A minibinder against the HTH-type transcriptional repressor of iron proteins A

The surface covered by the binder consisted of an extended strand near the target's N-terminus, the loops at either end of it, and the faces of neighbouring helices. It offered backbone groups for hydrogen bonding, leucine side chains for nonpolar packing, and several charged residues. The target was the HTH-type transcriptional repressor of iron proteins A from Burkholderiales, and the binder was a 64-residue miniprotein built largely of strands.

Target sequence: MPLGVALPQDKRLRTLCEAVLDDPTRHDTLADWSRDVGASERTVARLFRQDLGTSFVQWRQQVLLARALSLAARGTPMGQIASELGYASPSAFSAMVRRSVGAPPSRFFASA

Starting binder sequence: SEKLKIRIVWDKKKGKSDIYVDGKHAQTLPGIAVFAVPKGELIYPDPDSDKDIEIKEVEVEVAQ

Backbone model:
């Protein structure tokens, strides 16, 4: 189970990644995030592959999962975690968790 | 309540980070490893340090 998230050394890509870490729900797409740092989506996607060996979508999912696990360690109920991370419902959040870790969310999160 | 000791070791020359929880190795990541603590803070080594190896340690409380 991954506990952390990779942050690149390249300053421009790091600035984008830090903004996502701060508020992962500000934008839905890489295009919008790339615009915030004055870069093309294609350039940012290439840098993700080169520096982090992953896609933006997969990287952002790891950010959301890491924050979710941190909140769970504090005892925050799954429904509240889903809401804080911008999911429309607990079931949408549960689907993301299952896809990311291959296990039911109940293994990691307090149930209602 | 219980505390966990988190240690992040970033090796710039190898381009990797290792995360340890209570002295036990938990994860290796490319680049700088960021750990999210329960308060919502993000813990990671100084990305602008000139050291070859940068270490960040914190203790975090976990809920009972």
């Amino acid at each position: 189970m991954p506990l952390g998230v990779a942050l690149p050394q390249d300053k421009r890509l790091r600035t984008l990644c830090e903004a996502v870490l701060d508020d992962p729900t500000r934008h839905d797409t890489l295009a919008d995030w790339s615009r915030d740092v004055g870069a093309s989506e294609r350039t940012v996607a290439r840098l993700f592959r080169q520096d982090l060996g992953t896609s933006f979508v997969q990287w952002r999912q790891q950010v959301l999962l890491a924050r979710a696990l941190s909140l769970a360690a504090r005892g925050t109920p799954m429904g509240q975690i889903a809401s804080e991370l911008g999911y429309a419902s607990p079931s949408a959040f549960s689907a993301m968790v299952r896809r990311s870790v291959g296990a039911p969310p109940s293994r990691f999160f307090a149930s209602a | 309540s219980e505390k966990l000791k988190i240690r992040i070791v970033w090796d710039k020359k190898k381009g990797k980070s290792d995360i340890y929880v209570d002295g036990k190795h938990a994860q290796t990541l490319p680049g700088i490893a960021v750990f999210a603590v329960p308060k919502g803070e993000l813990i990671y080594p100084d990305p602008d340090s000139d050291k070859d190896i940068e270490i960040k340690e914190v203790e975090v409380e976990v809920a009972q």

All structures and binding effects described here were computed, not measured, and may be mistaken.

In the starting model, the binder's fourth strand paired with the target's strand, with backbone hydrogen bonds joining binder Ile32 to target Leu7 and binder Val34 to target Val5. Farther along, the backbone of binder residues 36 to 38 bonded to target Ser70 and Arg74. The binder's third strand lay against the target's N-terminal residues, while a binder loop brought Tyr44 to target Glu18 and Asp48 to target Arg14. A script chose the swaps, making each variant from the best design so far, here called the parent.

Glu2Arg, in the binder's first strand, gave a variant that was expected to be a stronger binder than the starting design. The glutamate had made no lasting contact with the target, and the arginine only grazed target Ala112. Elsewhere, binder Val21 and Phe35 took over from Gln27 in resting against target Pro2, the backbone of binder Pro38 gained a hydrogen bond to target Ser70, and binder Ala63 drew away from target Arg74. A positive charge may have suited the target's C-terminus, though these wider shifts could have mattered as much. This variant became the parent.

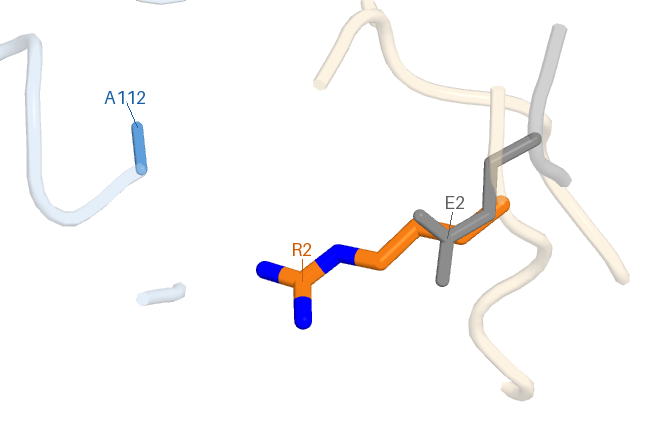
Binder swap Glu2Arg, with the old side chain in gray, the new one in orange and target Ala112 in blue. In every panel, a dashed line is a polar contact in that particular model; the discussion ignores those that don't recur across predictions.

With Lys12Leu, in the loop after the first strand, the design was expected to be a much weaker binder. The lysine had only brushed target Gln9, and the variant could not be placed reliably on the target. So light a contact did not explain so large a loss.

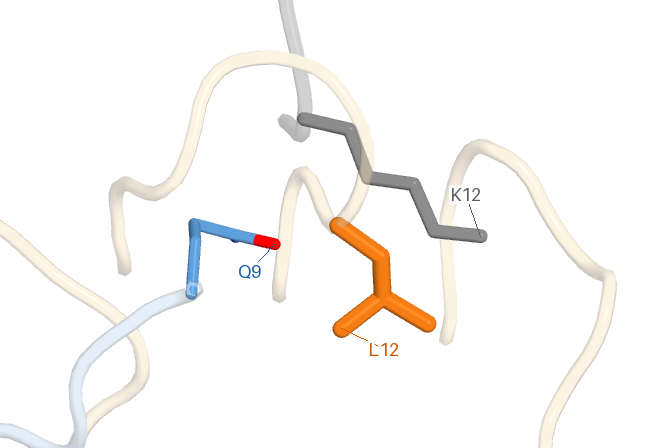
Binder swap Lys12Leu beside target Gln9.

The third-strand swap Leu29Ile was expected to make a weaker binder. Leucine had lain against target Gly4 and Val5, whereas the isoleucine variant had no well-defined binding position. The two side chains are isomers, but isoleucine branches next to the backbone, so shape probably mattered here as well as nonpolar character.

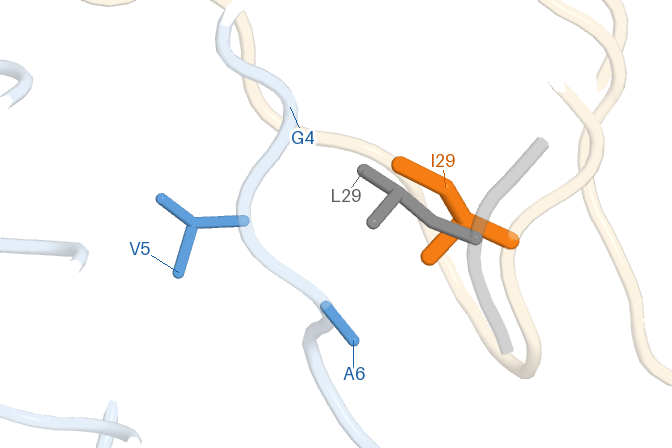
Binder swap Leu29Ile with target Gly4, Val5 and Ala6.

Gln27Phe, also in the third strand, yielded what was expected to be a far weaker binder. In the parent, the glutamine formed a hydrogen bond to the backbone of target Gly4. A phenyl ring has no polar group to supply that bond, which may be why no dependable model of the complex emerged.

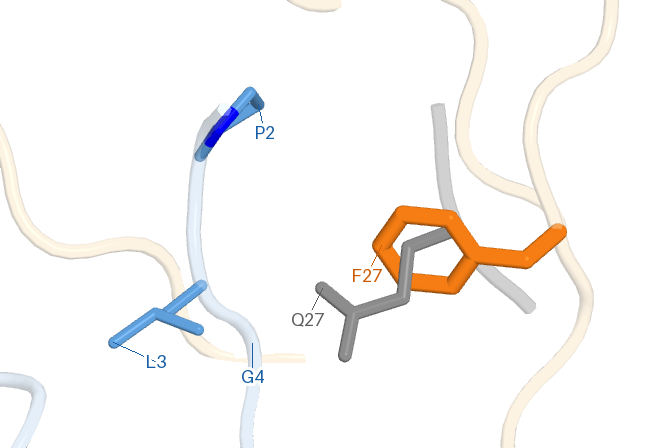
Binder swap Gln27Phe near target Pro2, Leu3 and Gly4.

The variant carrying Gln27Tyr was expected to be a much weaker binder too. Its position on the target was uncertain. Tyrosine can form hydrogen bonds, but its hydroxyl sits at the end of a rigid ring and probably could not meet target Gly4 as the glutamine amide had.

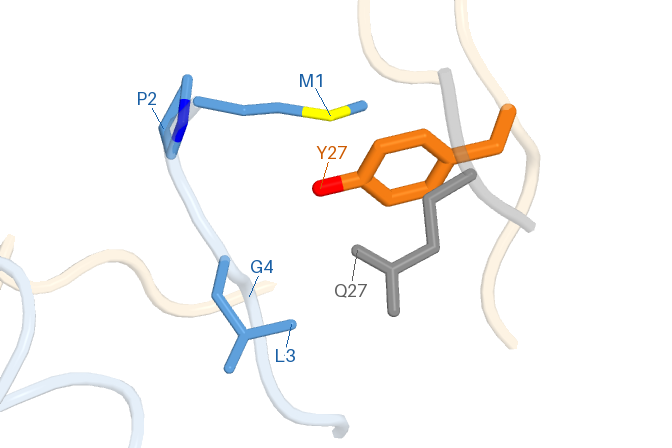
Binder swap Gln27Tyr with target Met1, Pro2, Leu3 and Gly4.

His25Tyr and Gln27Ile were made together in the third strand, and the result was expected to be a far weaker binder. Binder His25 had no regular partner on the target, while isoleucine at position 27 removed the amide that had bonded to target Gly4. The complex was not modelled with confidence. Loss of the amide was a plausible cause, but the two effects could not be separated.

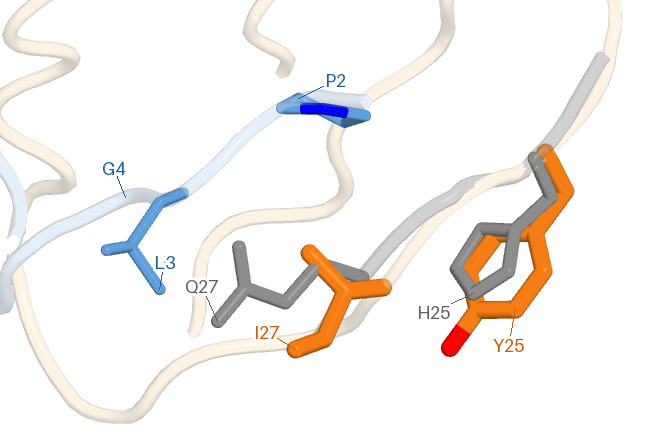
Binder swaps His25Tyr and Gln27Ile, laid onto the parent's pose, with target Pro2, Leu3 and Gly4.

Val34Glu, in the middle of the fourth strand, was expected to produce a much weaker binder. The valine had paired through its backbone with target Val5 and nestled its side chain against target Leu7 and Leu21. No trustworthy arrangement was found for the variant. Burying a carboxylate among leucines would strip it of water without offering a polar partner, a likely reason for the loss.

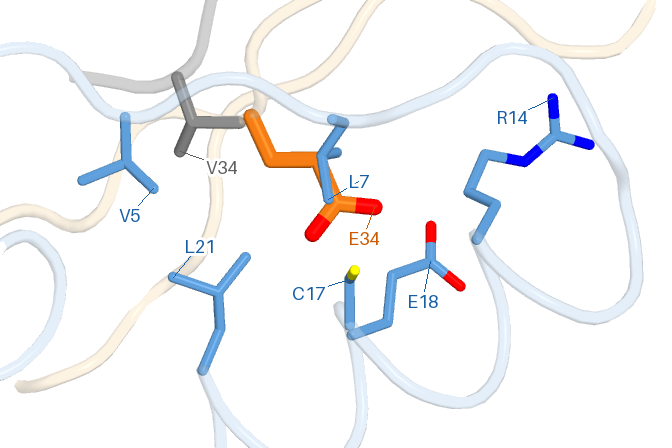
Binder swap Val34Glu, laid onto the parent's pose, among target Val5, Leu7, Arg14, Cys17, Glu18 and Leu21.

A variant combining Gly31Val, in the loop before the fourth strand, with Val37Asn, within that strand, was expected to be a far weaker binder. Binder Gly31 had skimmed target Leu7, and the backbone of binder Val37 had bonded to target Ser70. The new contacts could not be established. Valine may have restricted a turn that needed glycine, or asparagine may have supported the strand poorly, but neither swap was tested alone.

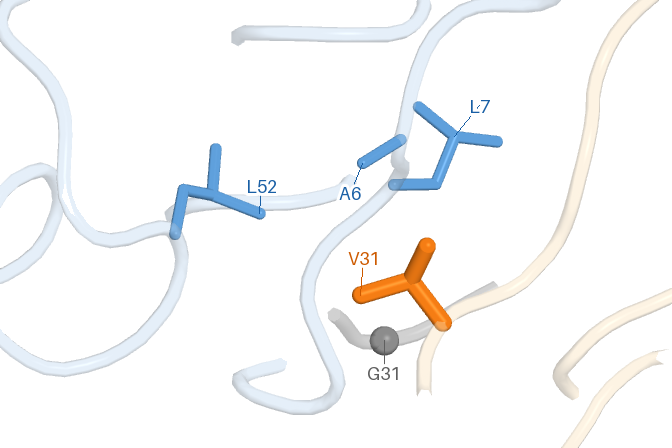
Binder swap Gly31Val with target Ala6, Leu7 and Leu52.

After the fourth-strand swap Ile32Asn, the design was expected to be a much weaker binder. Isoleucine had met target Leu7 through both backbone pairing and side-chain packing, and the variant found no settled place on the target. Asparagine has the same backbone groups, which suggested that the pairing needed support from a nonpolar, strand-favoring side chain.

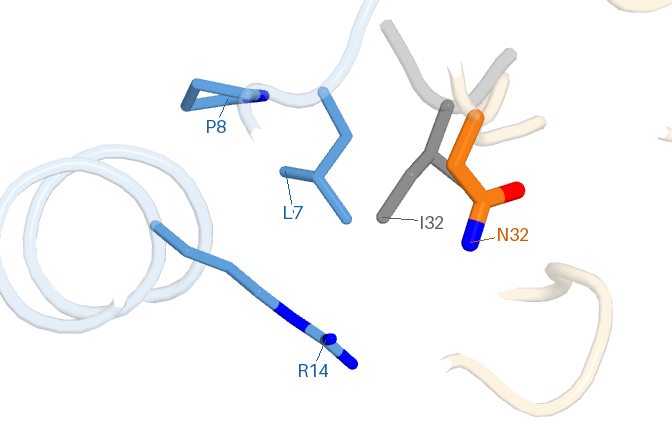
Binder swap Ile32Asn near target Leu7, Pro8 and Arg14.

Gln27Thr together with Val37Ala was expected to give a far weaker binder. The parent's residues had bonded to target Gly4 and Ser70, respectively, but the variant's model was too uncertain to show what survived. Threonine is polar but may have been too short to reach Gly4, whereas alanine could in principle keep a bond made by the backbone. The pair did not isolate either effect.

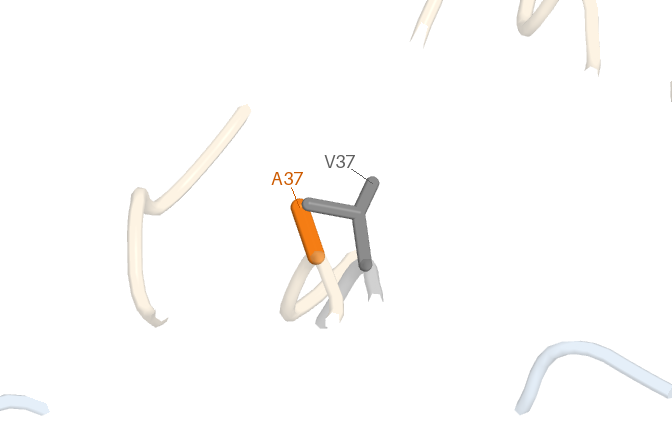
Binder swap Val37Ala, with no target residue close enough to be drawn.

Made on its own, Gln27Leu was expected to leave a much weaker binder. Leucine approaches glutamine in size, but its side chain cannot hydrogen-bond to target Gly4, and the variant had no convincing fit. Filling the space was apparently not enough.

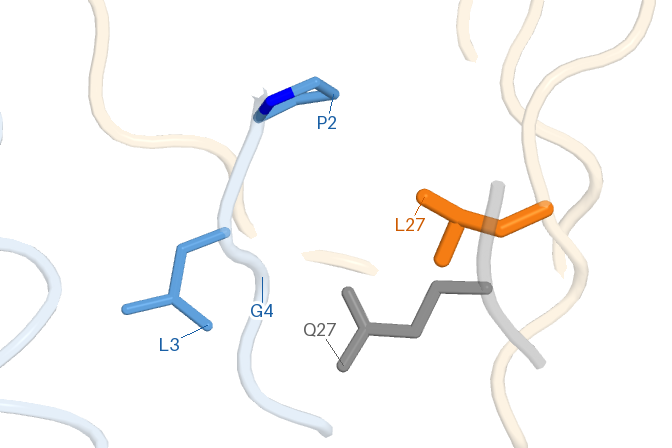
Binder swap Gln27Leu beside target Pro2, Leu3 and Gly4.

The loop swaps Lys12Gly and Ala63Gly made a variant that was expected to be a far weaker binder. The original residues had only glancing contacts, with target Gln9 and Ala73 respectively, and these explained neither the loss nor the variant's uncertain placement. Added backbone flexibility from either glycine was one possible cause.

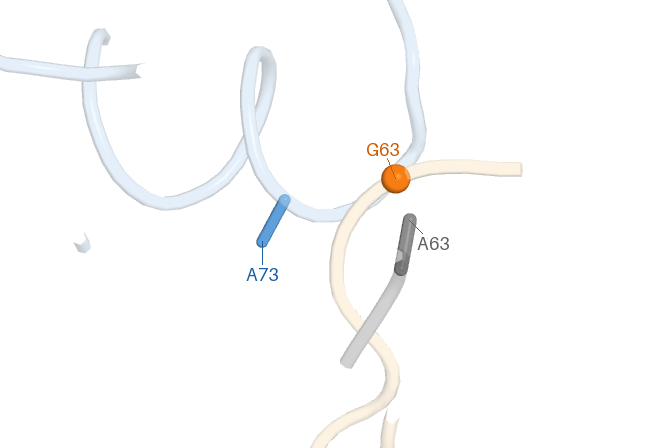
Binder swap Ala63Gly next to target Ala73.

Phe35Tyr added a hydroxyl to a ring on the fourth strand, and the variant was expected to be a weaker binder. The phenylalanine had leaned on target Pro2. A polar tip may have been unwelcome there, although without a reliable model of the new complex this remained conjecture.

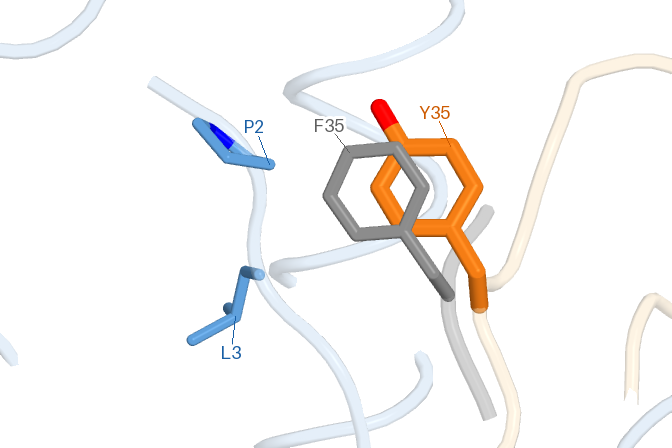
Binder swap Phe35Tyr with target Pro2 and Leu3.

With Gln27Arg, the design was expected to be a much weaker binder. Arginine is a good hydrogen-bond donor, but it is longer than glutamine and charged, and no clear binding mode appeared. Taken with the other swaps at this position, the result suggested that the bond to target Gly4 called for glutamine's particular reach and neutral amide.

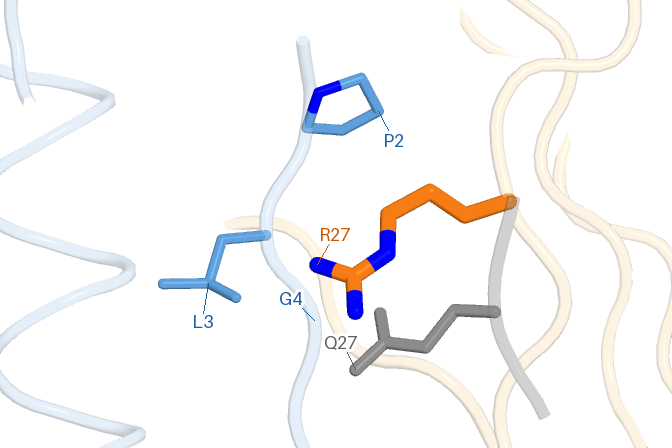
Binder swap Gln27Arg near target Pro2, Leu3 and Gly4.

Ala36Lys, in the fourth strand, was expected to make a far weaker binder. The alanine had sat against target Ala66 on a helix, while the lysine variant could not be positioned with any assurance. Lysine would have brought a positive charge to a nonpolar contact close to target Arg67, probably an unfavorable setting for it.

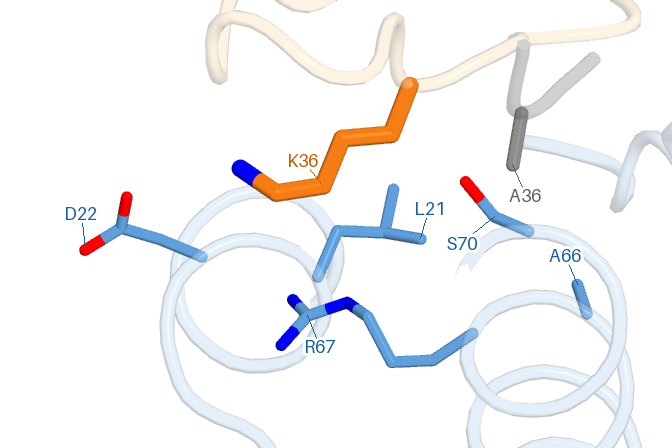
Binder swap Ala36Lys among target Leu21, Asp22, Ala66, Arg67 and Ser70.

Ala36Ile, at the same position, was expected to make a far stronger binder. Where alanine had reached only target Ala66, isoleucine lay against Ala66, Arg67 and Ser70. It appeared to fill space along the helix that a methyl group had left open, and its preference for strand conformations may also have helped. The trouble with lysine therefore seemed to lie in charge or shape more than in added bulk. This variant, carrying Arg2 and Ile36, became the parent.

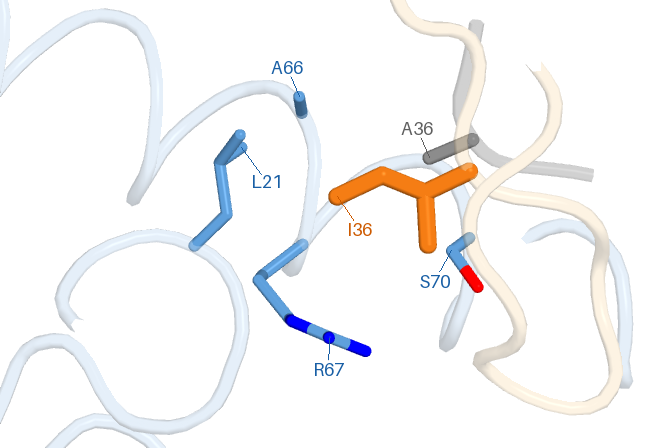
Binder swap Ala36Ile among target Leu21, Ala66, Arg67 and Ser70.

Trp10Tyr in the first strand and Val37Ala in the fourth together gave what was expected to be a stronger binder. Tryptophan had rested against target Gln9, and tyrosine kept that contact while adding a hydrogen bond to the same residue. Binder Ala37 retained the backbone bond that valine had made to target Ser70. The new bond offered a plausible explanation, though the gain could be assigned only to the pair. Since alanine was acceptable here, threonine was the likelier problem in the earlier Gln27Thr and Val37Ala variant. Both Tyr10 and Ala37 were carried forward into the new parent.

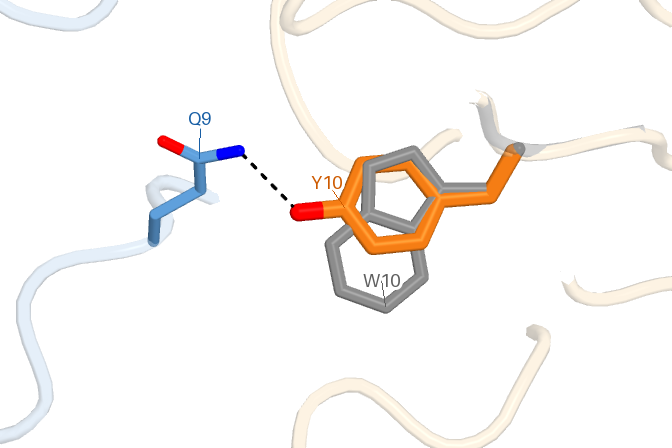
Binder swap Trp10Tyr beside target Gln9.

Arg2Ser was combined with Pro38Tyr, in the loop after the fourth strand, and the variant was expected to be a weaker binder. In this parent, binder Arg2 hydrogen-bonded to the backbone of target Ala112, a contact that serine lost. Tyrosine still lay against target Ala73 and Arg74, as proline had, but its backbone bonded to Ser70 instead of Arg74. Binder Ile36 lost its packing against target Arg67 and Ser70, and binder Ala37 its bond to Ser70, although binder Ala63 gained contact with target Ala73. Replacing the rigid proline may have shifted the strand along the helix, but the loss of arginine could also have contributed.

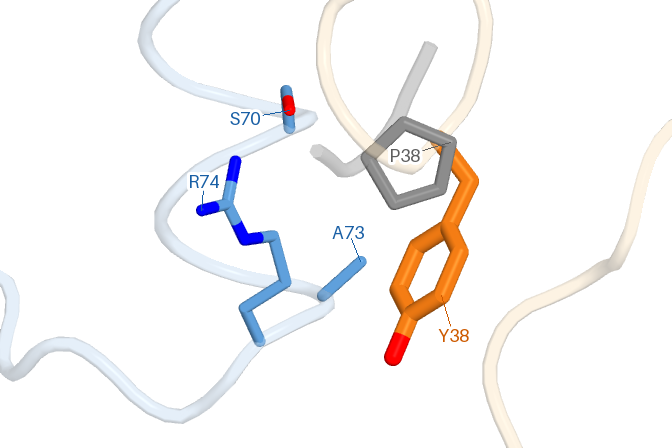
Binder swap Pro38Tyr with target Ser70, Ala73 and Arg74.

The variant with Ile36Lys and the fifth-strand swap Leu42Ala was expected to be a much weaker binder. Lysine gave up isoleucine's packing against target Ala66, Arg67 and Ser70, instead bonding to the backbone of target Leu21 and, through its own backbone, to Ser70. Alanine at position 42 no longer reached target Leu21. Packing was also lost between binder Ile32 and target Leu7, and between binder Pro38 and target Ala73. The new hydrogen bonds apparently could not make up for the lost packing, though each swap's share was unknown. The parent was kept.

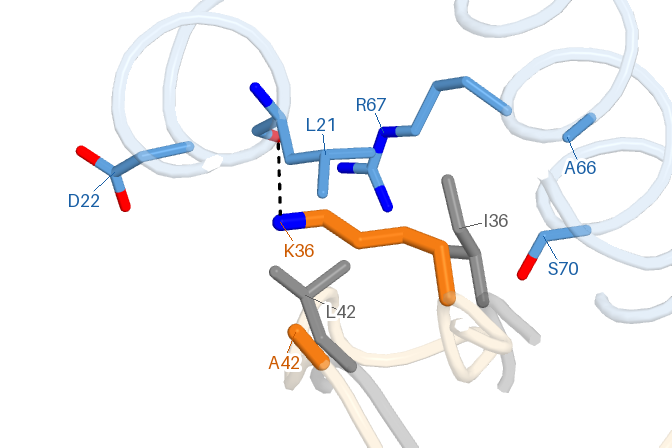
Binder swaps Ile36Lys and Leu42Ala with target Leu21, Asp22, Ala66, Arg67 and Ser70.

The best design of the series carried Glu2Arg, Trp10Tyr, Ala36Ile and Val37Ala. It was expected to be a far stronger binder than the starting design, and its interface was modelled with confidence.

Final binder sequence: SRKLKIRIVYDKKKGKSDIYVDGKHAQTLPGIAVFIAPKGELIYPDPDSDKDIEIKEVEVEVAQ

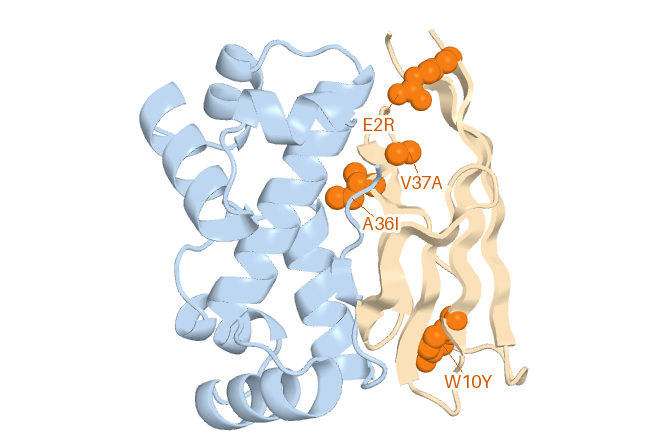
The whole final complex, with the target in pale blue, the binder in pale orange and the side chains that differ from the start as orange spheres.

Overall, the predictions favored a binder that paired with the target's N-terminal strand and surrounded that pairing with nonpolar side chains. Binder Leu29 covered target Gly4 and Val5, while binder Ile32, Val34 and Leu42 between them covered target Leu7 and Leu21. At binder position 36, branched, nonpolar isoleucine against the helix bearing target Ala66 gave the clearest gain. Polar groups were favored where they met a specific partner, above all binder Gln27 at the backbone of target Gly4. The best model also joined binder Arg2 to target Ala112 and binder Tyr10 to target Gln9, and kept the untested links from binder Tyr44 and Asp48 to target Glu18 and Arg14. Binder position 37 worked through its backbone and could be as small as alanine.

The predictions disfavored charged or polar replacements at binder positions 32, 34 and 36, every replacement tried for Gln27, and even modest changes to Leu29 and Phe35. With less certainty about the reasons, they also favored keeping the binder's loop residues Lys12, Gly31 and Pro38.